# Antibody Fv variants against a cysteine-rich CPCC domain-containing protein

The target is a cysteine-rich CPCC domain-containing protein from Gammaproteobacteria.

Target sequence: MRDLPCPCCGFVTLECEYGSYDICPLCGWEDDAVQLANPTSEGGANSISLADAQMSLLNEYPITVRLAGGFRRGLGWRPLDANDLEAANVLKTVKHWHTIAVRFESEAYWLVNGTNDVKV

Starting Fv, numbered sequentially along each chain: VH: EVQLVQSGAEVKKPGSSVKVSCKASGYTSSSFEISWVRQAPGQGLEWMGEIVLIFGIPYYAQKFQGRVTITADESTSTAYMELSSLRSEDTAVYYCARTEYDFRGGAAYWGQGTLVTVSS VL: NFMLTQPHSVSESPGKTVTISCTRSSGNIGSSRVQWYQQRPGSAPTTVIYRDDKRLSGVPDRFSGSIDSSSNSASLTISGLKTEDEADYYCQSRDSRSRSRVFGGGTKLTVL

Modelled complex:
Amino acid sequence: MRDLPCPCCGFVTLECEYGSYDICPLCGWEDDAVQLANPTSEGGANSISLADAQMSLLNEYPITVRLAGGFRRGLGWRPLDANDLEAANVLKTVKHWHTIAVRFESEAYWLVNGTNDVKV
Amino acid sequence: EVQLVQSGAEVKKPGSSVKVSCKASGYTSSSFEISWVRQAPGQGLEWMGEIVLIFGIPYYAQKFQGRVTITADESTSTAYMELSSLRSEDTAVYYCARTEYDFRGGAAYWGQGTLVTVSS
Amino acid sequence: NFMLTQPHSVSESPGKTVTISCTRSSGNIGSSRVQWYQQRPGSAPTTVIYRDDKRLSGVPDRFSGSIDSSSNSASLTISGLKTEDEADYYCQSRDSRSRSRVFGGGTKLTVL
């Protein structure tokens, strides 16, 4: 029962809600709600940041790959962009990054706004 | 460096409630989860529930749903576990355990335990 | 929730090596990290291994943890056994659907 795209690789490998600490069976990303809110921050459940992990992952699974390891890639999932990284870095200058987290699908900036296709 | 100090032993009658406290002292720059685990005499460890501090939301084992309440008071660095409708089989040592976020959720610090004896 | 099954007891002589298994009943052992706790008689548990194979600071390097996907199990290995290693050992993992922490039944290690 998987219905959520992994924030790192985009394949539908997670279930229920974000912040579960489940390990994505395809790319190994551990679902850490604090690192999801702080995509440039290292030293959470994953030693590298979401941004760095995704950069390496997209070399192996370019965005044109829609199926891998028996998992489909979420249609609404998108890679991080420069705006996501800049927003995260600005936020770090004003708040301690451990104080914010992403838990709900509605907060998931790696999903395209206004589309509900993660359940397709 | 981090120490968890629990409230003292209690003797309770069947049908009553007990509230056990767990106060963190020493280095506390990040705290993510406080779990409550009990151990009946001669038995193994049994998870009762936890509170995820960044969300402020408790999660309970199904066995204890409806009887257990877990709360935290950040101003005093204290977590609480209250168990109601006590029975003799609730006689156990009750432990709190804390996962520091900076150690990627792996290492737990354990309180010294609180013996709760339920007898008529 | 799934179950984590451990042998009830193991014994071995000082200086030898022991391995304590922890088998997951359903789902994959690799879906969540595995911790190992040591509990000496009359004491609170202490963490010896976290995140599958990491030793907590101060834990001797003769303690090691591993994961075996083919048997769907985790293992704690203690080499160079000492009498102070005599304790109960518990594995623990997490069920993400319920956010429950699942403990194994525990293994009593006797050092003869």

All structures and outcomes here are computed predictions, untested by experiment.

## Trial 1: VL Gly30Tyr and Arg94Lys

VL Gly30, changed to tyrosine, grazes target Ile23, and VL Arg94, changed to lysine, grazes target Ser20. The variant is a far poorer predicted binder than the start, which is retained. No reliable binding pose emerges. Tyrosine may crowd the loop, or lysine may fail to reproduce arginine's hydrogen bonding.

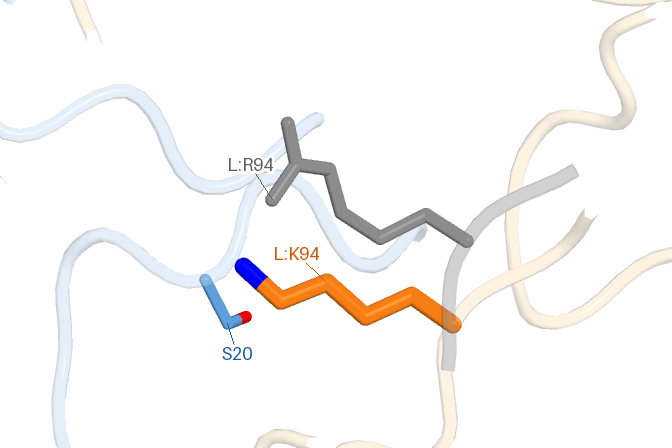
VL Arg94Lys near target Ser20, with the old side chain gray, the new one orange and the target residue blue. Only one of the repeated predictions is pictured each time, with dashes for its possible hydrogen bonds; the discussion ignores those that don't recur across predictions.

## Trial 2: VH Phe32Tyr and Arg104Ala

VH Phe32 has no steady target contact, while VH Arg104 lies against target Gly43, Gly44 and Ala45, hydrogen-bonding to the Gly44 backbone. With tyrosine and alanine in their places, the design is a better predicted binder, and both mutations carry forward. VH Tyr32 rests against target Tyr21, and VH Ala104 still touches target Ala45. The benefit could come from the aromatic contact, from shedding a long, flexible side chain, or from both.

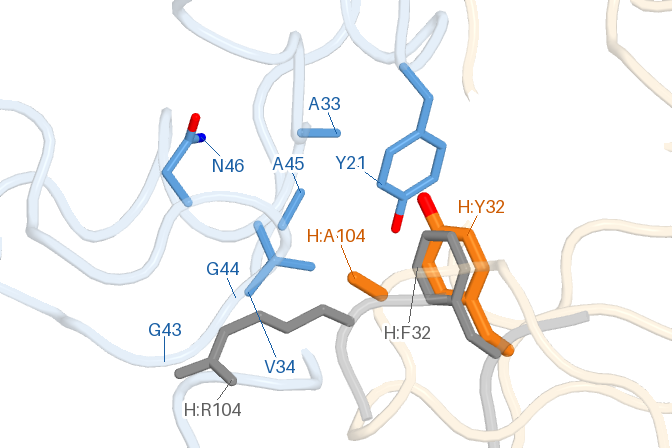
VH Phe32Tyr and Arg104Ala with target Tyr21, Gly43, Gly44 and Ala45.

## Trial 3: VH Phe103Pro and Gly105Asp

Proline replaces VH Phe103, which lacks a consistent target contact, and aspartate replaces VH Gly105, which brushes target Tyr21. This variant is expected to be a much weaker binder and is dropped. Its placement is uncertain, possibly because both mutations restrict the shapes CDR-H3 can adopt.

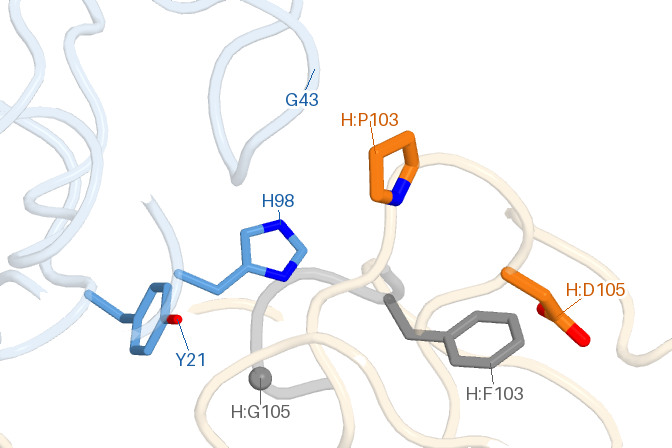
VH Phe103Pro and Gly105Asp overlaid on the earlier pose, with target Tyr21, Gly43 and His98.

## Trial 4: VH Ala104Arg and VL Lys54Glu

VH Ala104, touching target Ala45, reverts to arginine, and VL Lys54, without a steady target partner, becomes glutamate. The pair gives a far poorer predicted binder and is discarded. No dependable pose remains. Since the starting complex accommodates this arginine, the charge reversal near an acidic target surface is a plausible cause, though it is not tested alone.

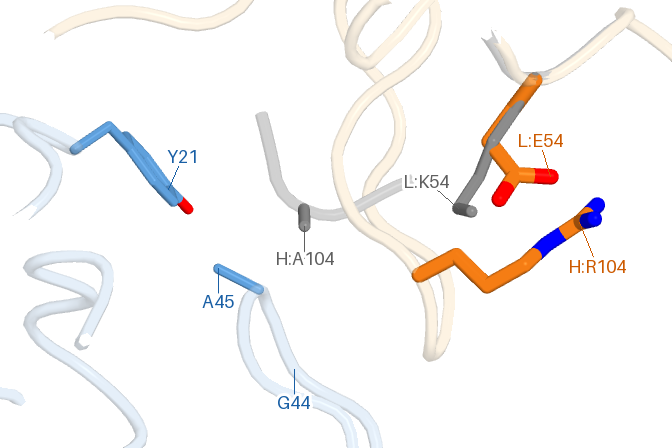
VH Ala104Arg and VL Lys54Glu overlaid on the earlier pose, with target Tyr21, Gly44 and Ala45.

## Trial 5: VH Ser31Arg

VH Ser31 makes no lasting target contact. With arginine there, the Fv is expected to be a much weaker binder, so serine stays. The variant cannot be placed confidently. Contacts do not explain this, although arginine may be too bulky here.

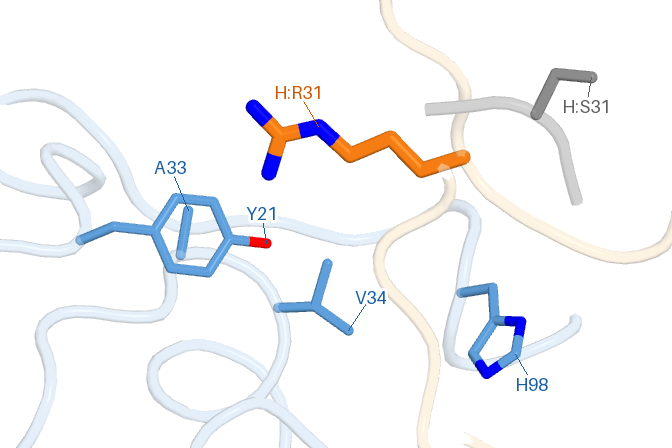
VH Ser31Arg overlaid on the earlier pose, with target Tyr21, Ala33, Val34 and His98.

## Trial 6: VL Arg94Ser

Serine replaces VL Arg94, which only skims target Ser20. The result is a far poorer predicted binder, without a reliable pose, and is set aside. So slight a contact hardly explains the loss. Arginine may instead support the surrounding loops, which would also fit the lysine variant in trial 1.

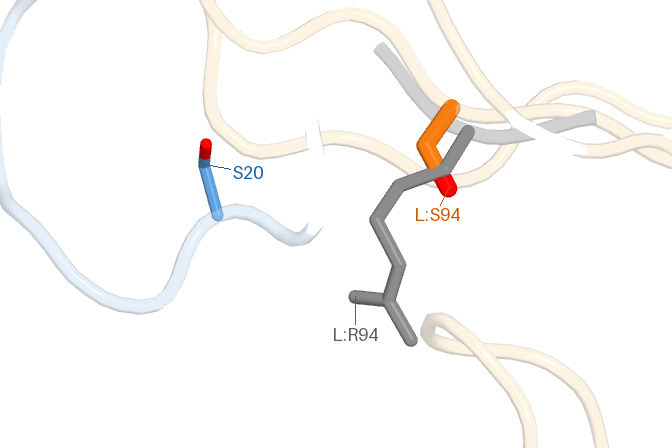
VL Arg94Ser beside target Ser20.

## Trial 7: VH Phe55Trp and VL Arg97Tyr

VH Phe55 sits against target Ala33, Ala101 and Arg103. VL Arg97 touches target Cys16 and forms a salt bridge with target Glu15. Changing them to tryptophan and tyrosine yields a much poorer predicted binder, and neither is kept. The pose becomes uncertain, perhaps because tryptophan is too large or because neutral tyrosine cannot form the salt bridge.

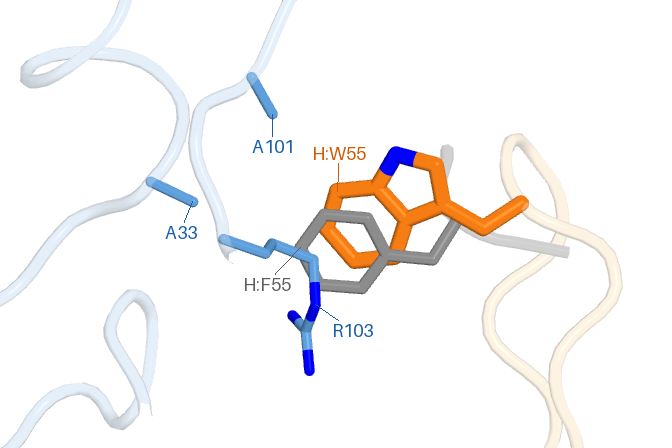
VH Phe55Trp with target Ala33, Ala101 and Arg103.

## Trial 8: VL Ser32Gln

VL Ser32, hydrogen-bonded to target Asp22, becomes glutamine. This variant is expected to be a stronger binder and becomes the best design so far. VL Gln32 bonds instead to the backbone of target Ser20, and VL Arg97 gains a salt bridge with target Asp3. Glutamine's longer reach probably allows the backbone bond and may subtly reseat VL.

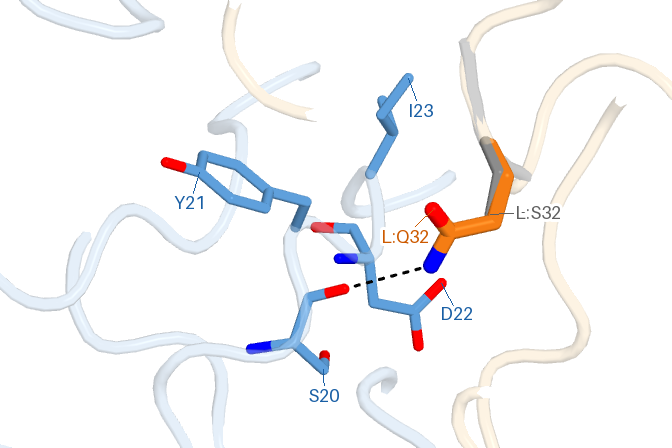
VL Ser32Gln with target Ser20, Tyr21, Asp22 and Ile23.

## Trial 9: VH Phe55Gln and Tyr101Leu

Glutamine replaces VH Phe55, which contacts target Ala33, Ala101 and Arg103. Leucine replaces VH Tyr101, which hydrogen-bonds to target Asp32 and nestles among target Val34, Gly44, Trp97 and His98. A far poorer predicted binder results, and both mutations are dropped. VH Gln55 merely brushes target Ala101 and Arg103, and VH Leu101 meets target Tyr21 instead. VH Tyr32, VH Tyr59 and VL Arg97 lose their respective interactions with target Tyr21, Arg103 and Glu15. Removing one or both rings appears to loosen the wider interface.

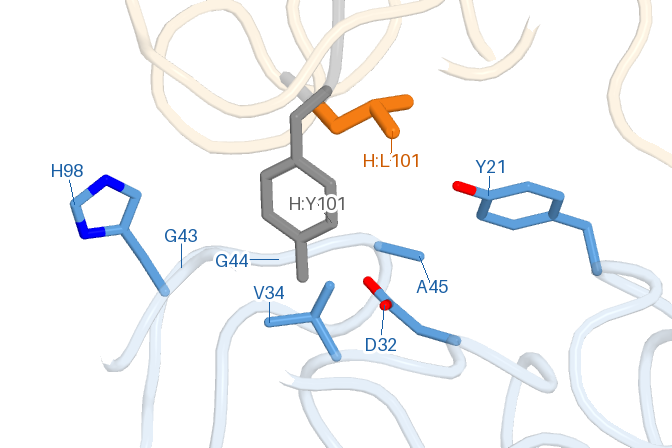
VH Tyr101Leu with target Tyr21, Asp32, Val34, Gly44 and His98.

## Trial 10: VH Tyr32Thr and VL Arg97Ile

VH Tyr32 leans on target Tyr21, while VL Arg97 pairs with target Asp3 and Glu15. With threonine and isoleucine substituted, the design is expected to be a far weaker binder and is not retained. It has no convincing pose, plausibly for want of the ring contact, the salt bridges or both.

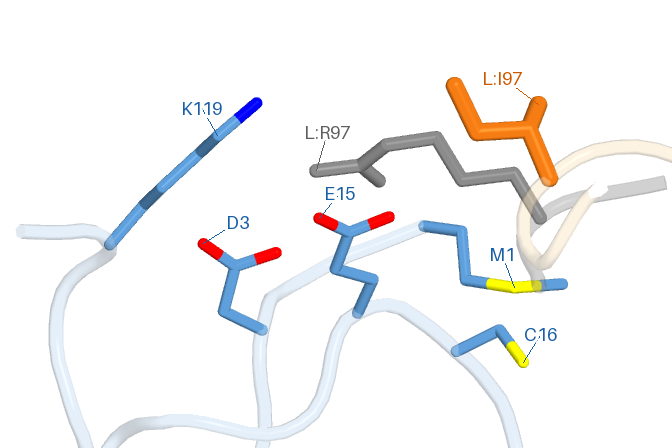
VL Arg97Ile overlaid on the earlier pose, with target Met1, Asp3, Glu15 and Cys16.

## Trial 11: VH Tyr32His and Ile57Thr

VH Tyr32, against target Tyr21, becomes histidine, and VH Ile57, against target Arg103, becomes threonine. Together they make a better predicted binder, now the best design so far. Each new residue keeps its partner and adds a hydrogen bond to it. Compact polar side chains seem to suit both sites, although their contributions cannot be separated.

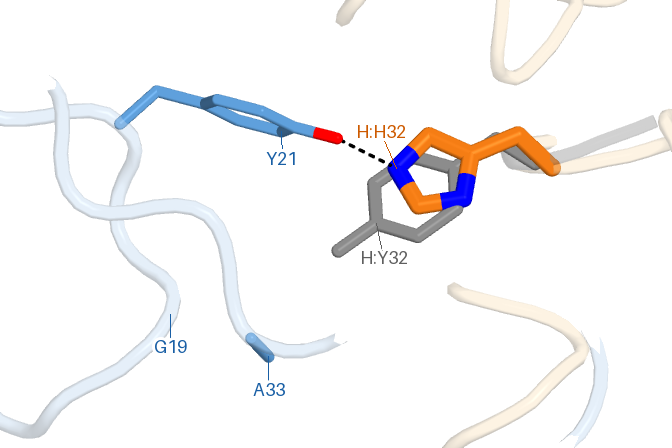
VH Tyr32His with target Gly19, Tyr21 and Ala33.

## Trial 12: VH Ser29Ile and Phe55Met

VH Ser29 touches target His96 and hydrogen-bonds through its own backbone to target His98, while VH Phe55 contacts target Ala33 and Arg103. The variant carrying isoleucine and methionine is a much poorer predicted binder and is discarded. VH Ile29 holds no steady contact, and VH Met55 retains only target Arg103. VH Thr57 also loses its hydrogen bond, and VH Tyr101 its contact with target His98. Isoleucine may displace CDR-H1, or methionine may fit less snugly than a flat ring.

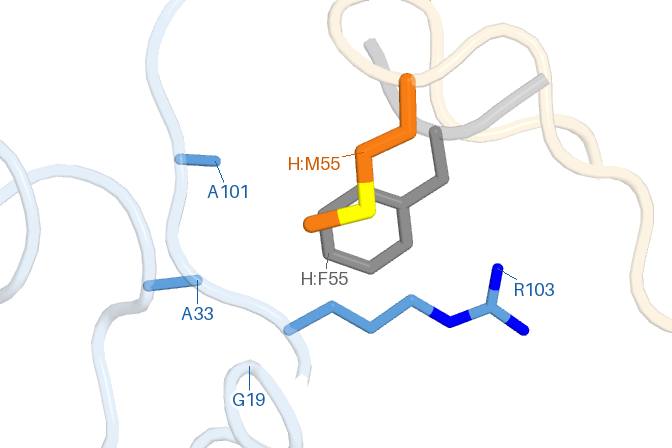
VH Phe55Met with target Ala33, Ala101 and Arg103.

## Trial 13: VH Tyr59Arg and VL Arg33Gln

Arginine replaces VH Tyr59, now hydrogen-bonded to target Glu17. Glutamine replaces VL Arg33, which lies along target Ile23 and forms a salt bridge with target Glu30. The Fv is expected to be a much weaker binder, and neither mutation carries forward. Its placement is unreliable. Losing the charge pair is one likely cause, but removing the tyrosine may also matter.

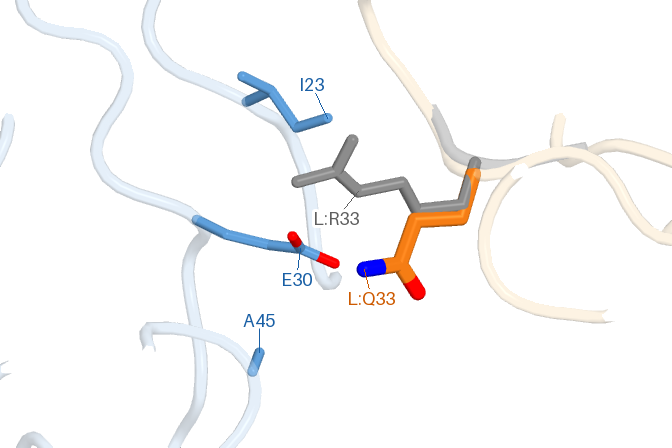
VL Arg33Gln overlaid on the earlier pose, with target Ile23, Glu30 and Ala45.

## Trial 14: VH Tyr101Lys

VH Tyr101, still contacting target Asp32, Val34, Gly44, Trp97 and His98, becomes lysine. This is a far poorer predicted binder, so tyrosine stays. The pose shifts, with VH Lys101 hydrogen-bonding to target Tyr61, while VH His32 and Phe55 leave target Tyr21 and Ala33, respectively. The original site seems to need a ring that can also hydrogen-bond, which neither lysine nor leucine supplies.

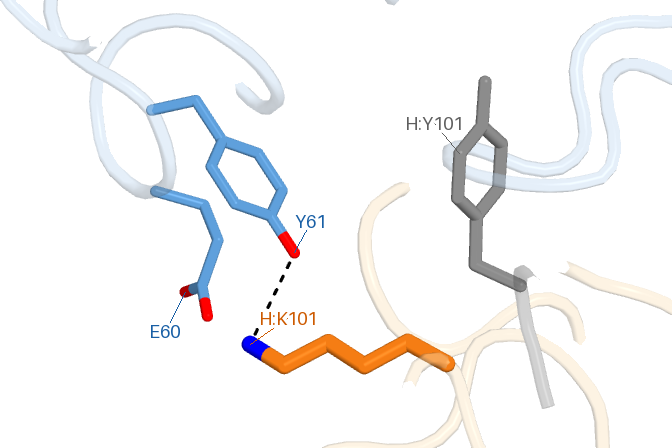
VH Tyr101Lys with target Glu60 and Tyr61, the old binder overlaid on the new pose.

## Final design: VH Phe32His, Ile57Thr and Arg104Ala with VL Ser32Gln

The design from trial 11 is the best overall and a far better predicted binder than the start, with a confidently modelled interface.

Final Fv: VH: EVQLVQSGAEVKKPGSSVKVSCKASGYTSSSHEISWVRQAPGQGLEWMGEIVLIFGTPYYAQKFQGRVTITADESTSTAYMELSSLRSEDTAVYYCARTEYDFAGGAAYWGQGTLVTVSS VL: NFMLTQPHSVSESPGKTVTISCTRSSGNIGSQRVQWYQQRPGSAPTTVIYRDDKRLSGVPDRFSGSIDSSSNSASLTISGLKTEDEADYYCQSRDSRSRSRVFGGGTKLTVL

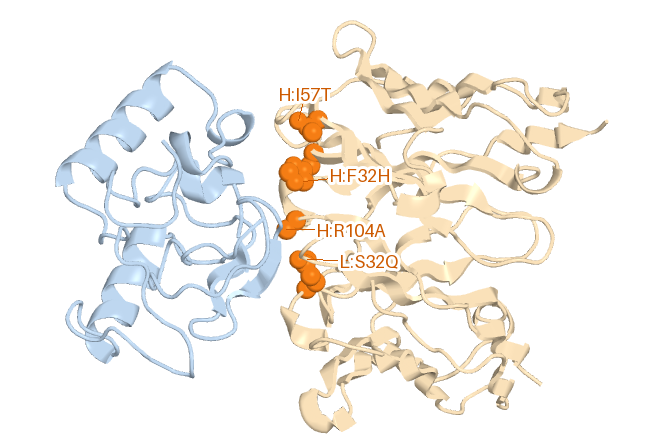
The final complex, with the target pale blue, the binder pale orange and side chains that differ from the start as orange spheres.

The predictions favor an interface built around VH Tyr101, whose ring and hydroxyl suit the site formed by target Asp32, Val34, Trp97 and His98. VH Phe55 offers a flat surface to target Ala33 and Arg103. Positive charge suits the target's acidic residues, with VL Arg33 and Arg51 facing target Glu30 and VL Arg97 facing target Asp3.

Around these, the predictions favor hydrogen-bonding side chains of suitable reach: VH His32 for target Tyr21, VH Thr57 for target Arg103 and VL Gln32 for the backbone of target Ser20. Small VH Ala104 suffices beside target Ala45.

Single mutations argue against VH Ser31Arg, VH Tyr101Lys and VL Arg94Ser, so even positions with little target contact can be sensitive. Paired mutations suggest, less directly, that a design should avoid replacing VH Phe55, neutralizing VL Arg33 or Arg97, or constraining CDR-H3.